A loop arginine stands out in an otherwise largely helical site on the target, a MarR family winged helix-turn-helix transcriptional regulator from Bacillales. The binder is an antibody Fv. Nothing here rests on measurement: every structure and every effect is a prediction.

Target sequence: MDFDVNEYIKRSLGRKLGVSSRLFGNRMNRHFKENGLNVTPEQWRIFVNLRKDEGKTQNMIACATDKDEPSVSRLIDNMIKRNLVKRVPHPTDRRTNLIYLTEEGAQMQEDLINLALKTAAEATEGVNEQDLETCLRVLDKIIENLK

Starting binder: VH: EVQLVESGGGLIQPGGSLRLSCVVSGFTIDYYFMSWIRQAPGKGLEWVSVIATDGSTSYADSVKGRFTISRDSSQNTLYLQMNSLRAEDTAVYYCARHYYYFDAWGQGTLVTVSS VL: DIQMTQSPSPLSASVGDRVTITCQASQDIKDFLNWYQQKPGKAPKLLIHDASKLHAGVPSRFSGSGSGTDFTFTISSLQPEDIATYYCQQFRGSPWTFGGGTKVEIK

Co-folded model of the target and the binder:
Amino acid sequence: MDFDVNEYIKRSLGRKLGVSSRLFGNRMNRHFKENGLNVTPEQWRIFVNLRKDEGKTQNMIACATDKDEPSVSRLIDNMIKRNLVKRVPHPTDRRTNLIYLTEEGAQMQEDLINLALKTAAEATEGVNEQDLETCLRVLDKIIENLK
Amino acid sequence: EVQLVESGGGLIQPGGSLRLSCVVSGFTIDYYFMSWIRQAPGKGLEWVSVIATDGSTSYADSVKGRFTISRDSSQNTLYLQMNSLRAEDTAVYYCARHYYYFDAWGQGTLVTVSS
Amino acid sequence: DIQMTQSPSPLSASVGDRVTITCQASQDIKDFLNWYQQKPGKAPKLLIHDASKLHAGVPSRFSGSGSGTDFTFTISSLQPEDIATYYCQQFRGSPWTFGGGTKVEIK
Repeated sequence: MDFDVNEYIKRSLGRKLGVSSRLFGNRMNRHFKENGLNVTPEQWRIFVNLRKDEGKTQNMIACATDKDEPSVSRLIDNMIKRNLVKRVPHPTDRRTNLIYLTEEGAQMQEDLINLALKTAAEATEGVNEQDLETCLRVLDKIIENLK
Repeated sequence: EVQLVESGGGLIQPGGSLRLSCVVSGFTIDYYFMSWIRQAPGKGLEWVSVIATDGSTSYADSVKGRFTISRDSSQNTLYLQMNSLRAEDTAVYYCARHYYYFDAWGQGTLVTVSS
Repeated sequence: DIQMTQSPSPLSASVGDRVTITCQASQDIKDFLNWYQQKPGKAPKLLIHDASKLHAGVPSRFSGSGSGTDFTFTISSLQPEDIATYYCQQFRGSPWTFGGGTKVEIK
């Protein structure tokens, strides 16, 4: 039984990407839970696009996260209830709101980022720097090719 | 081999400007957080500024509005533009790479702000 | 800002002594604490990250413990090459702040 080398590489790549993504996410979420941070994956994606000292419209957030505006609005509403973000009227367009992190939201964002970086360090333990840099360049190219 | 080499320090009068450079080798600057950390003579360490992997920046309150961190990916170089310098900015300035701990540091470059 | 208070500073001890340095944060930083060693005229060097995890290549006589606001750094048997200033540093939130440092000297 002979393997098609090209098909083997494609299957191996797709499986490795899928499994790696799931295991990384699982470990990261375990760190979140162990540190008392109750954040959904959808909220996490929004969190990384927000700042305390710079407001973004819900449309800007939707574009940055590849989500529709109703989905973003619902997630923002939930985050407001938790005092993680706030809506502030746009200074020149009174029908538009800007979304800011609260102080509590900014601290939670820093905790989440630190735990994501910790997860990345755990995932790459024993990987030399040249191999890691090559991996990142290859992944950047794969992302570019699939857009 | 990871190396970070700072340059551009020197003696300057209050109100002056300097630009520090940090040339890195052994890694691609874009894949790490890069910070400037300073140490006044005989004193402790103070974080100054960071540029994240996505290019976003943050500054210590003591330097906000006066200092600008930047990078040039094609030159693998980190910069710190320092304007409106004050005597309290006198320090050895280190560049450092990190994710959540500073795992590689340069040798430092001395900035002296004195009349 | 999260303030980090180190003690003692300075510290004198004999070769072979157990040396303990403490670091206190002004608010809860969980285990987001690192320890650095700085020898005169040199850049700092990472020893311990995440309060207790020994960085690669660091001798096992160095250790750290603690969480929340109170942390300790220990050299189990002081060696002549351990003469340096030691800094704690919190990584919970920017601005990332360092302790004032503890200069360790041989008696």

Heavy- and light-chain residues carry the prefixes H: and L:, and target residues carry none. Numbering is sequential along each chain. Each variant is made from and compared with the baseline, the best design so far. The first baseline is the starting binder, which cannot be placed reliably on the target.

L:K53W replaces a CDR-L2 lysine whose contacts are unknown. Predicted binding regresses from the baseline. The pose stays uncertain, so the loss of charge cannot be separated from the added bulk.

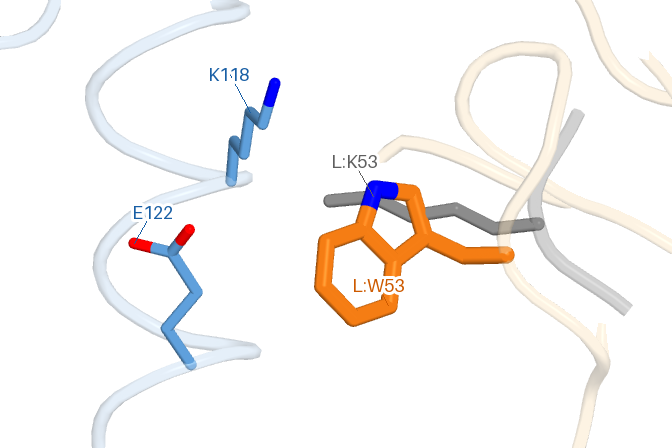
L:K53W near target K118 and E122, with the old side chain in gray, the new one in orange and target residues in blue. Throughout, dashed lines are the polar contacts of just the one model drawn; only those that persist from model to model count as bonds in the text.

L:R92G removes a CDR-L3 arginine side chain with no assignable partner. This variant is predicted to bind worse. Its contacts are also unresolved, though glycine may make the loop too flexible.

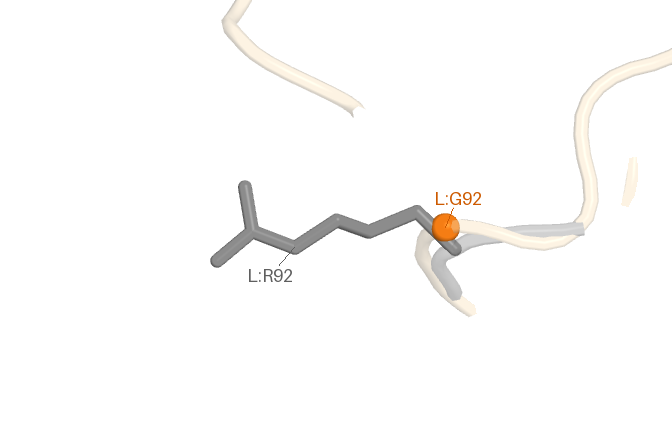
L:R92G, with the old binder overlaid on the new pose and no target residue close enough to draw.

H:S56T adds a methyl group to a CDR-H2 serine of undetermined contacts. There is reason to expect weaker binding. No dependable pose emerges; since the hydroxyl survives, branching is a possible cause.

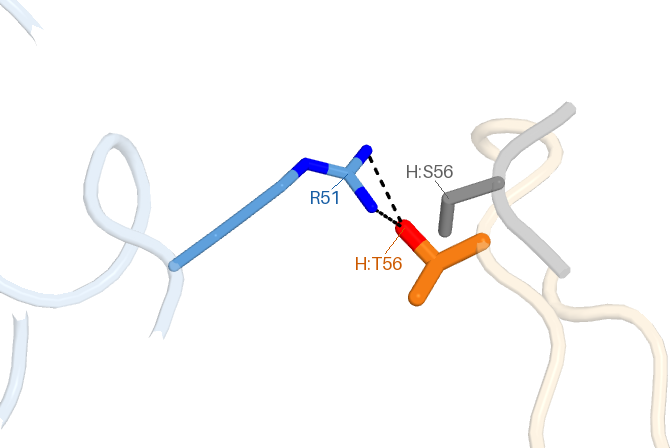
H:S56T beside target R51.

H:F33Y adds a hydroxyl to a CDR-H1 ring with no established partner. The binder bearing it underperforms the baseline in prediction. Placement remains unclear, but the position may prefer a wholly nonpolar ring.

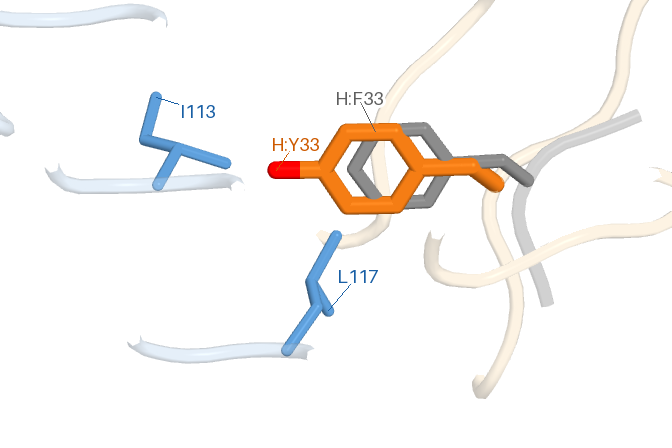
H:F33Y with target I113 and L117.

L:D31E lengthens a CDR-L1 aspartate whose interactions are undefined. The mutation is expected to lower affinity. No contacts explain this, although the conserved charge suggests that length matters.

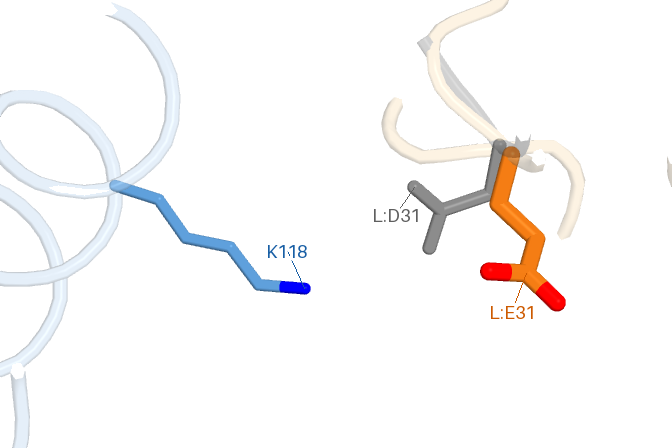
L:D31E near target K118.

H:T28L exchanges a CDR-H1 threonine, again without known contacts, for leucine. Introduced into this binder, it is a predicted setback. The pose is still unsettled, and losing a small hydrogen-bonding side chain is one plausible cost.

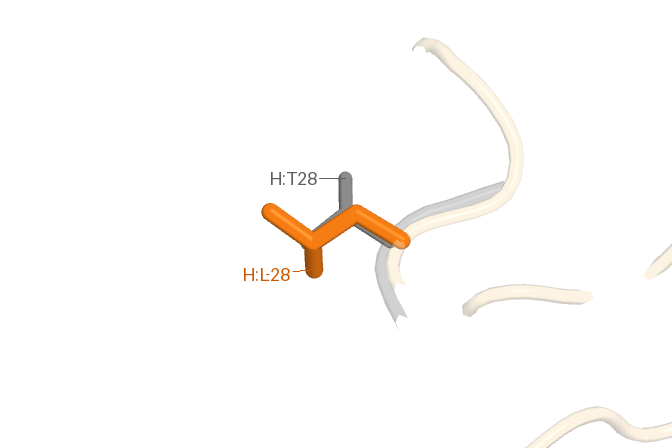
H:T28L, with the old binder superposed on the new pose and no target residue in drawing range.

H:R97S shortens an arginine at the base of CDR-H3 that has no identifiable partner. The computed result is a regression from the baseline. Lost charge or reach could be responsible, but the serine's contacts cannot be read.

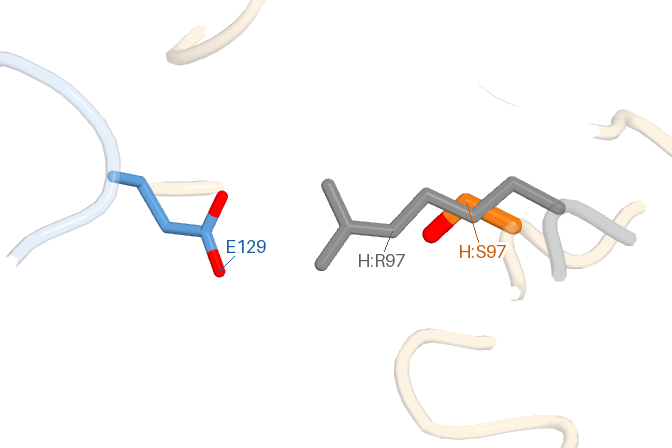
H:R97S with target E129.

L:F32I swaps a CDR-L1 phenylalanine of uncertain contacts for a branched aliphatic residue. As modelled, the variant binds worse. A flat ring may fit better here, though there is no trustworthy pose to show it.

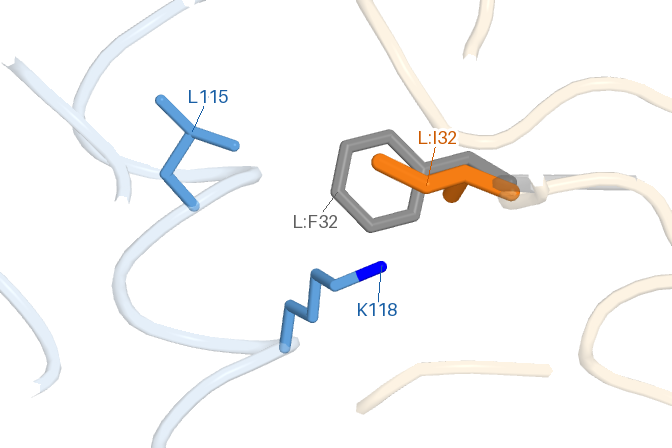
L:F32I near target L115 and K118, with the old binder overlaid on the new pose.

H:Y31W enlarges a CDR-H1 tyrosine whose partners are unresolved. Binding is expected to weaken. The placement remains doubtful; the wider ring or the missing hydroxyl could be at fault.

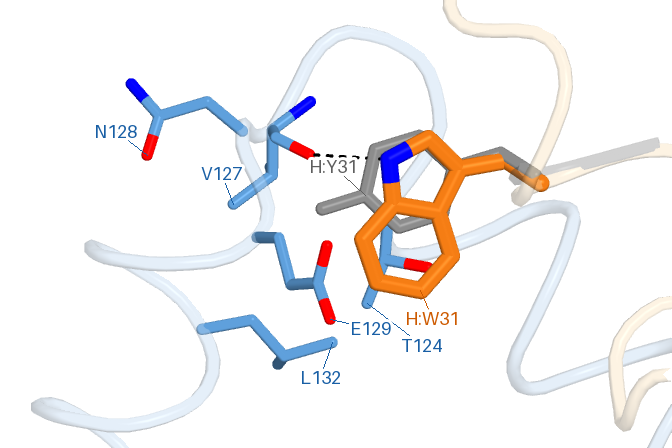
H:Y31W near target T124, E129 and L132, with the old binder superposed on the new pose.

H:Y100F strips the hydroxyl from a CDR-H3 tyrosine with no defined contacts. The resulting binder is predicted to underperform the baseline. This suggests a role for the hydroxyl, although no partner can be named.

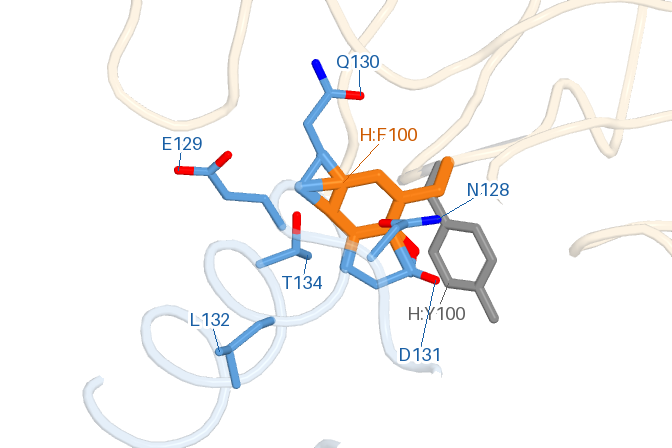
H:Y100F near target N128, E129 and L132, with the old binder overlaid on the new pose.

H:Y31R puts a positive charge in place of the CDR-H1 tyrosine, whose contacts are still unknown. It is expected to reduce affinity, and the starting binder remains the baseline. The pose is unreliable, but the losses with both tryptophan and arginine suggest a preference for tyrosine's phenol group.

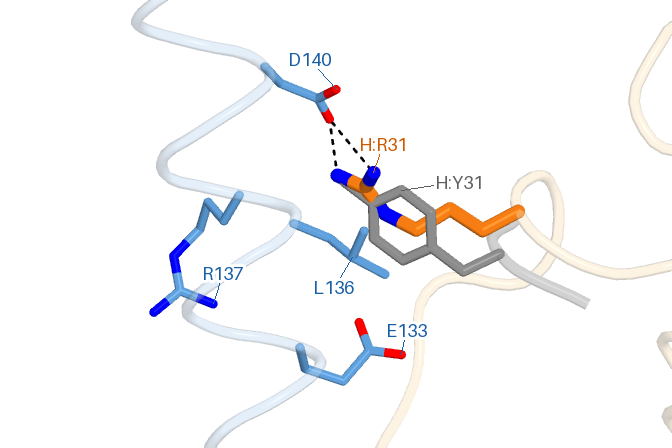
H:Y31R with target E133, L136, R137 and D140.

L:S94R replaces a CDR-L3 serine of unknown contacts with a long, basic side chain. In this binder, it is a predicted improvement and is carried forward. The complex now has an interpretable pose, in which L:R94 forms a salt bridge with E110 on a target helix. That pairing probably helps fix the binder's orientation.

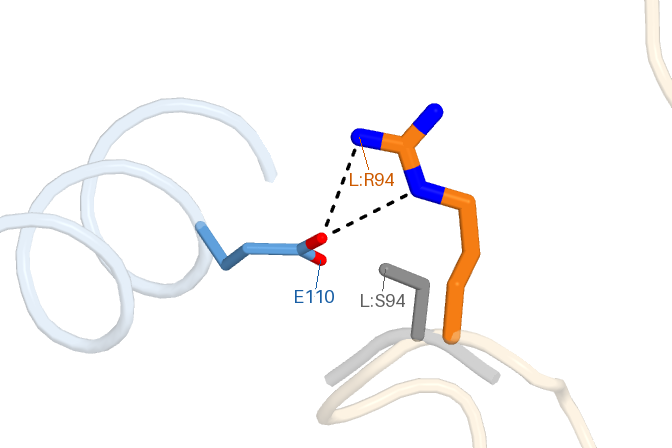
L:S94R beside target E110.

H:R97Q neutralizes the CDR-H3 arginine, which forms a salt bridge with target E129 in the new baseline. Predicted binding regresses sharply. The binder can no longer be placed with confidence, plausibly because glutamine cannot replace the charge pairing. The earlier loss with serine is consistent with this reading.

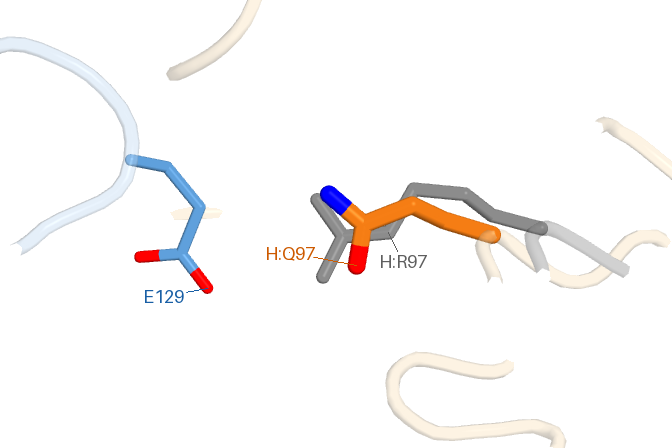
H:R97Q near target E129.

L:R94A truncates the CDR-L3 arginine that pairs with target E110. The variant is predicted to bind far worse. The salt bridge is removed and the pose becomes uncertain again. Alanine, like the original serine, presumably lacks the reach and charge to hold E110.

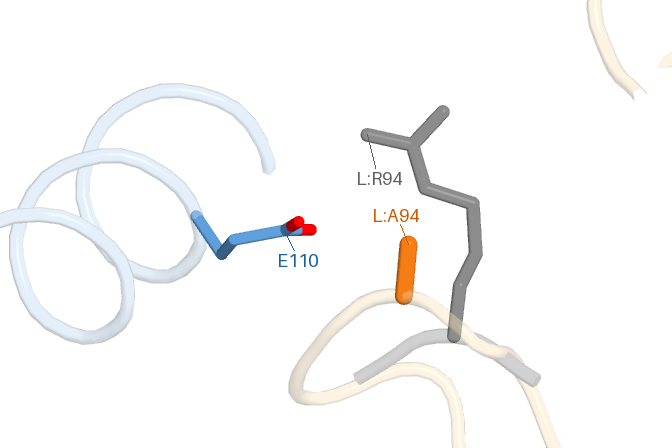
L:R94A with target E110.

H:Y101L changes a CDR-H3 tyrosine that makes no consistent contact with the target. There is reason to expect stronger binding, and the mutation joins L:S94R in the baseline. Leucine makes no consistent contact either, so the interface does not explain the gain. An effect on loop shape or internal packing is possible.

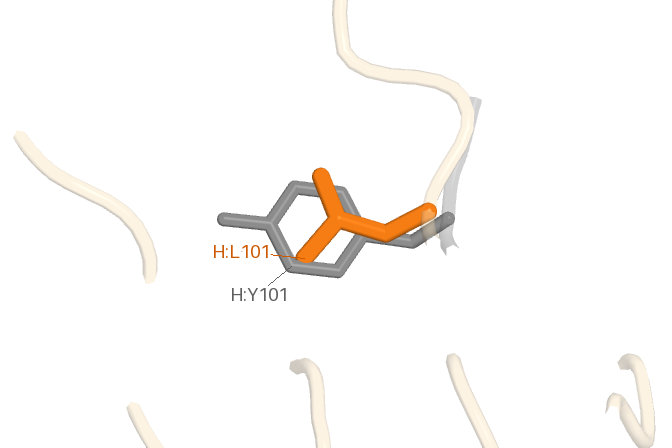
H:Y101L, with no target residue near enough to show.

L:R94K substitutes another basic residue for the CDR-L3 arginine bridged to target E110. The binder bearing it is predicted to perform like the baseline, which keeps arginine. Lysine only grazes E110, while H:Y99 gains packing against target A120. Given the results with serine and alanine, a long, positive side chain may matter more than a precise salt bridge, though the added packing could also compensate.

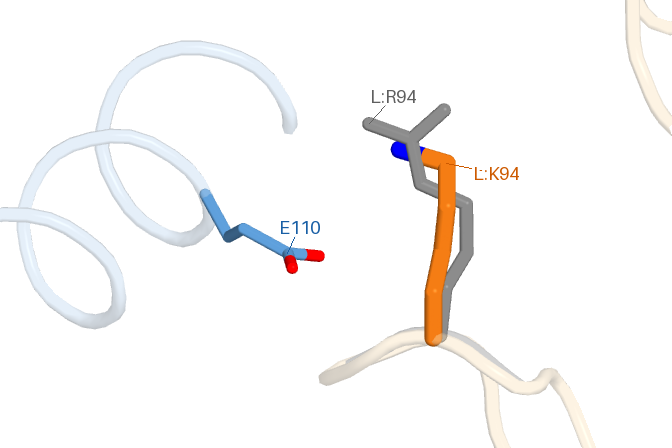
L:R94K near target E110.

H:H98I replaces a CDR-H3 histidine that has no persistent target contact. It is expected to raise affinity and is retained. Isoleucine also lacks a persistent contact, but the interface shifts elsewhere. H:Y99 now rests against target A120 and hydrogen-bonds to its backbone, and H:Y31 lies against R137. Meanwhile L:F32 loses its packing with D111, as does L:F91 with N114. The branched side chain may reshape CDR-H3 so that the heavy chain seats more closely.

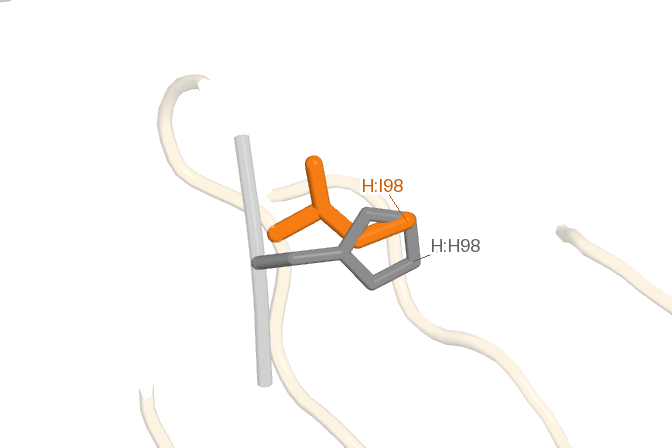
H:H98I, with no target residue within drawing distance.

The best design overall is L:S94R + H:Y101L + H:H98I. It is predicted to bind far better than the starting binder, with moderate confidence in its modelled interface.

Final binder: VH: EVQLVESGGGLIQPGGSLRLSCVVSGFTIDYYFMSWIRQAPGKGLEWVSVIATDGSTSYADSVKGRFTISRDSSQNTLYLQMNSLRAEDTAVYYCARIYYLFDAWGQGTLVTVSS VL: DIQMTQSPSPLSASVGDRVTITCQASQDIKDFLNWYQQKPGKAPKLLIHDASKLHAGVPSRFSGSGSGTDFTFTISSLQPEDIATYYCQQFRGRPWTFGGGTKVEIK

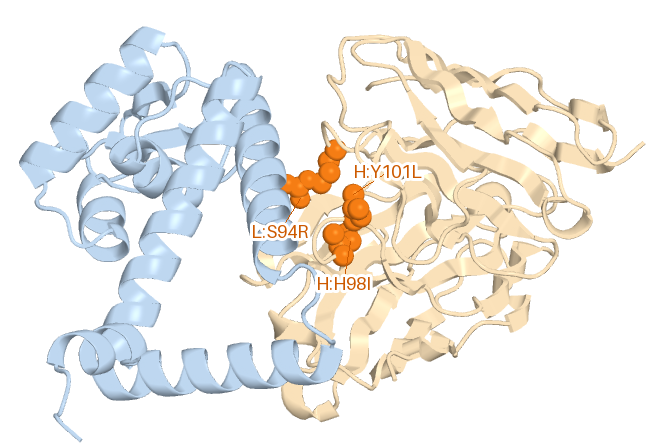
The whole final complex, with the target in pale blue, the binder in pale orange and side chains that differ from the start as orange spheres.

For this target, the predictions favor long, basic side chains facing the acidic helical surface. The clearest cases are L:R94 against E110 and H:R97 against E129, where neutral replacements cause large predicted losses. Lysine is tolerated in place of L:R94. The final model adds salt bridges from L:R92 to D111, from L:D50 to K118 and from H:D54 to the loop arginine R51.

Aromatic side chains supply most of the modelled packing. H:Y99 covers A120, A121 and L132 and hydrogen-bonds to T124 and the A120 backbone. H:Y31 lies along E133, L136, R137 and D140, with a hydrogen bond to D140. H:Y100 meets L117, K118 and A121, while H:F33 meets L117 and L:F32 meets L115. Small hydroxyl residues add hydrogen bonds, H:T28 to E133 and H:S56 to R51. Behind this surface, the predictions favor the aliphatic H:I98 and H:L101, apparently for indirect reasons.

The predictions argue most strongly against neutralizing L:R94 or H:R97. They also disfavor glycine at L:R92, the tested replacements of the contacting aromatics, and the larger residues tried at H:T28, H:S56, L:D31 and L:K53. Those comparisons come from a binder without a reliable pose, so their structural explanations remain tentative.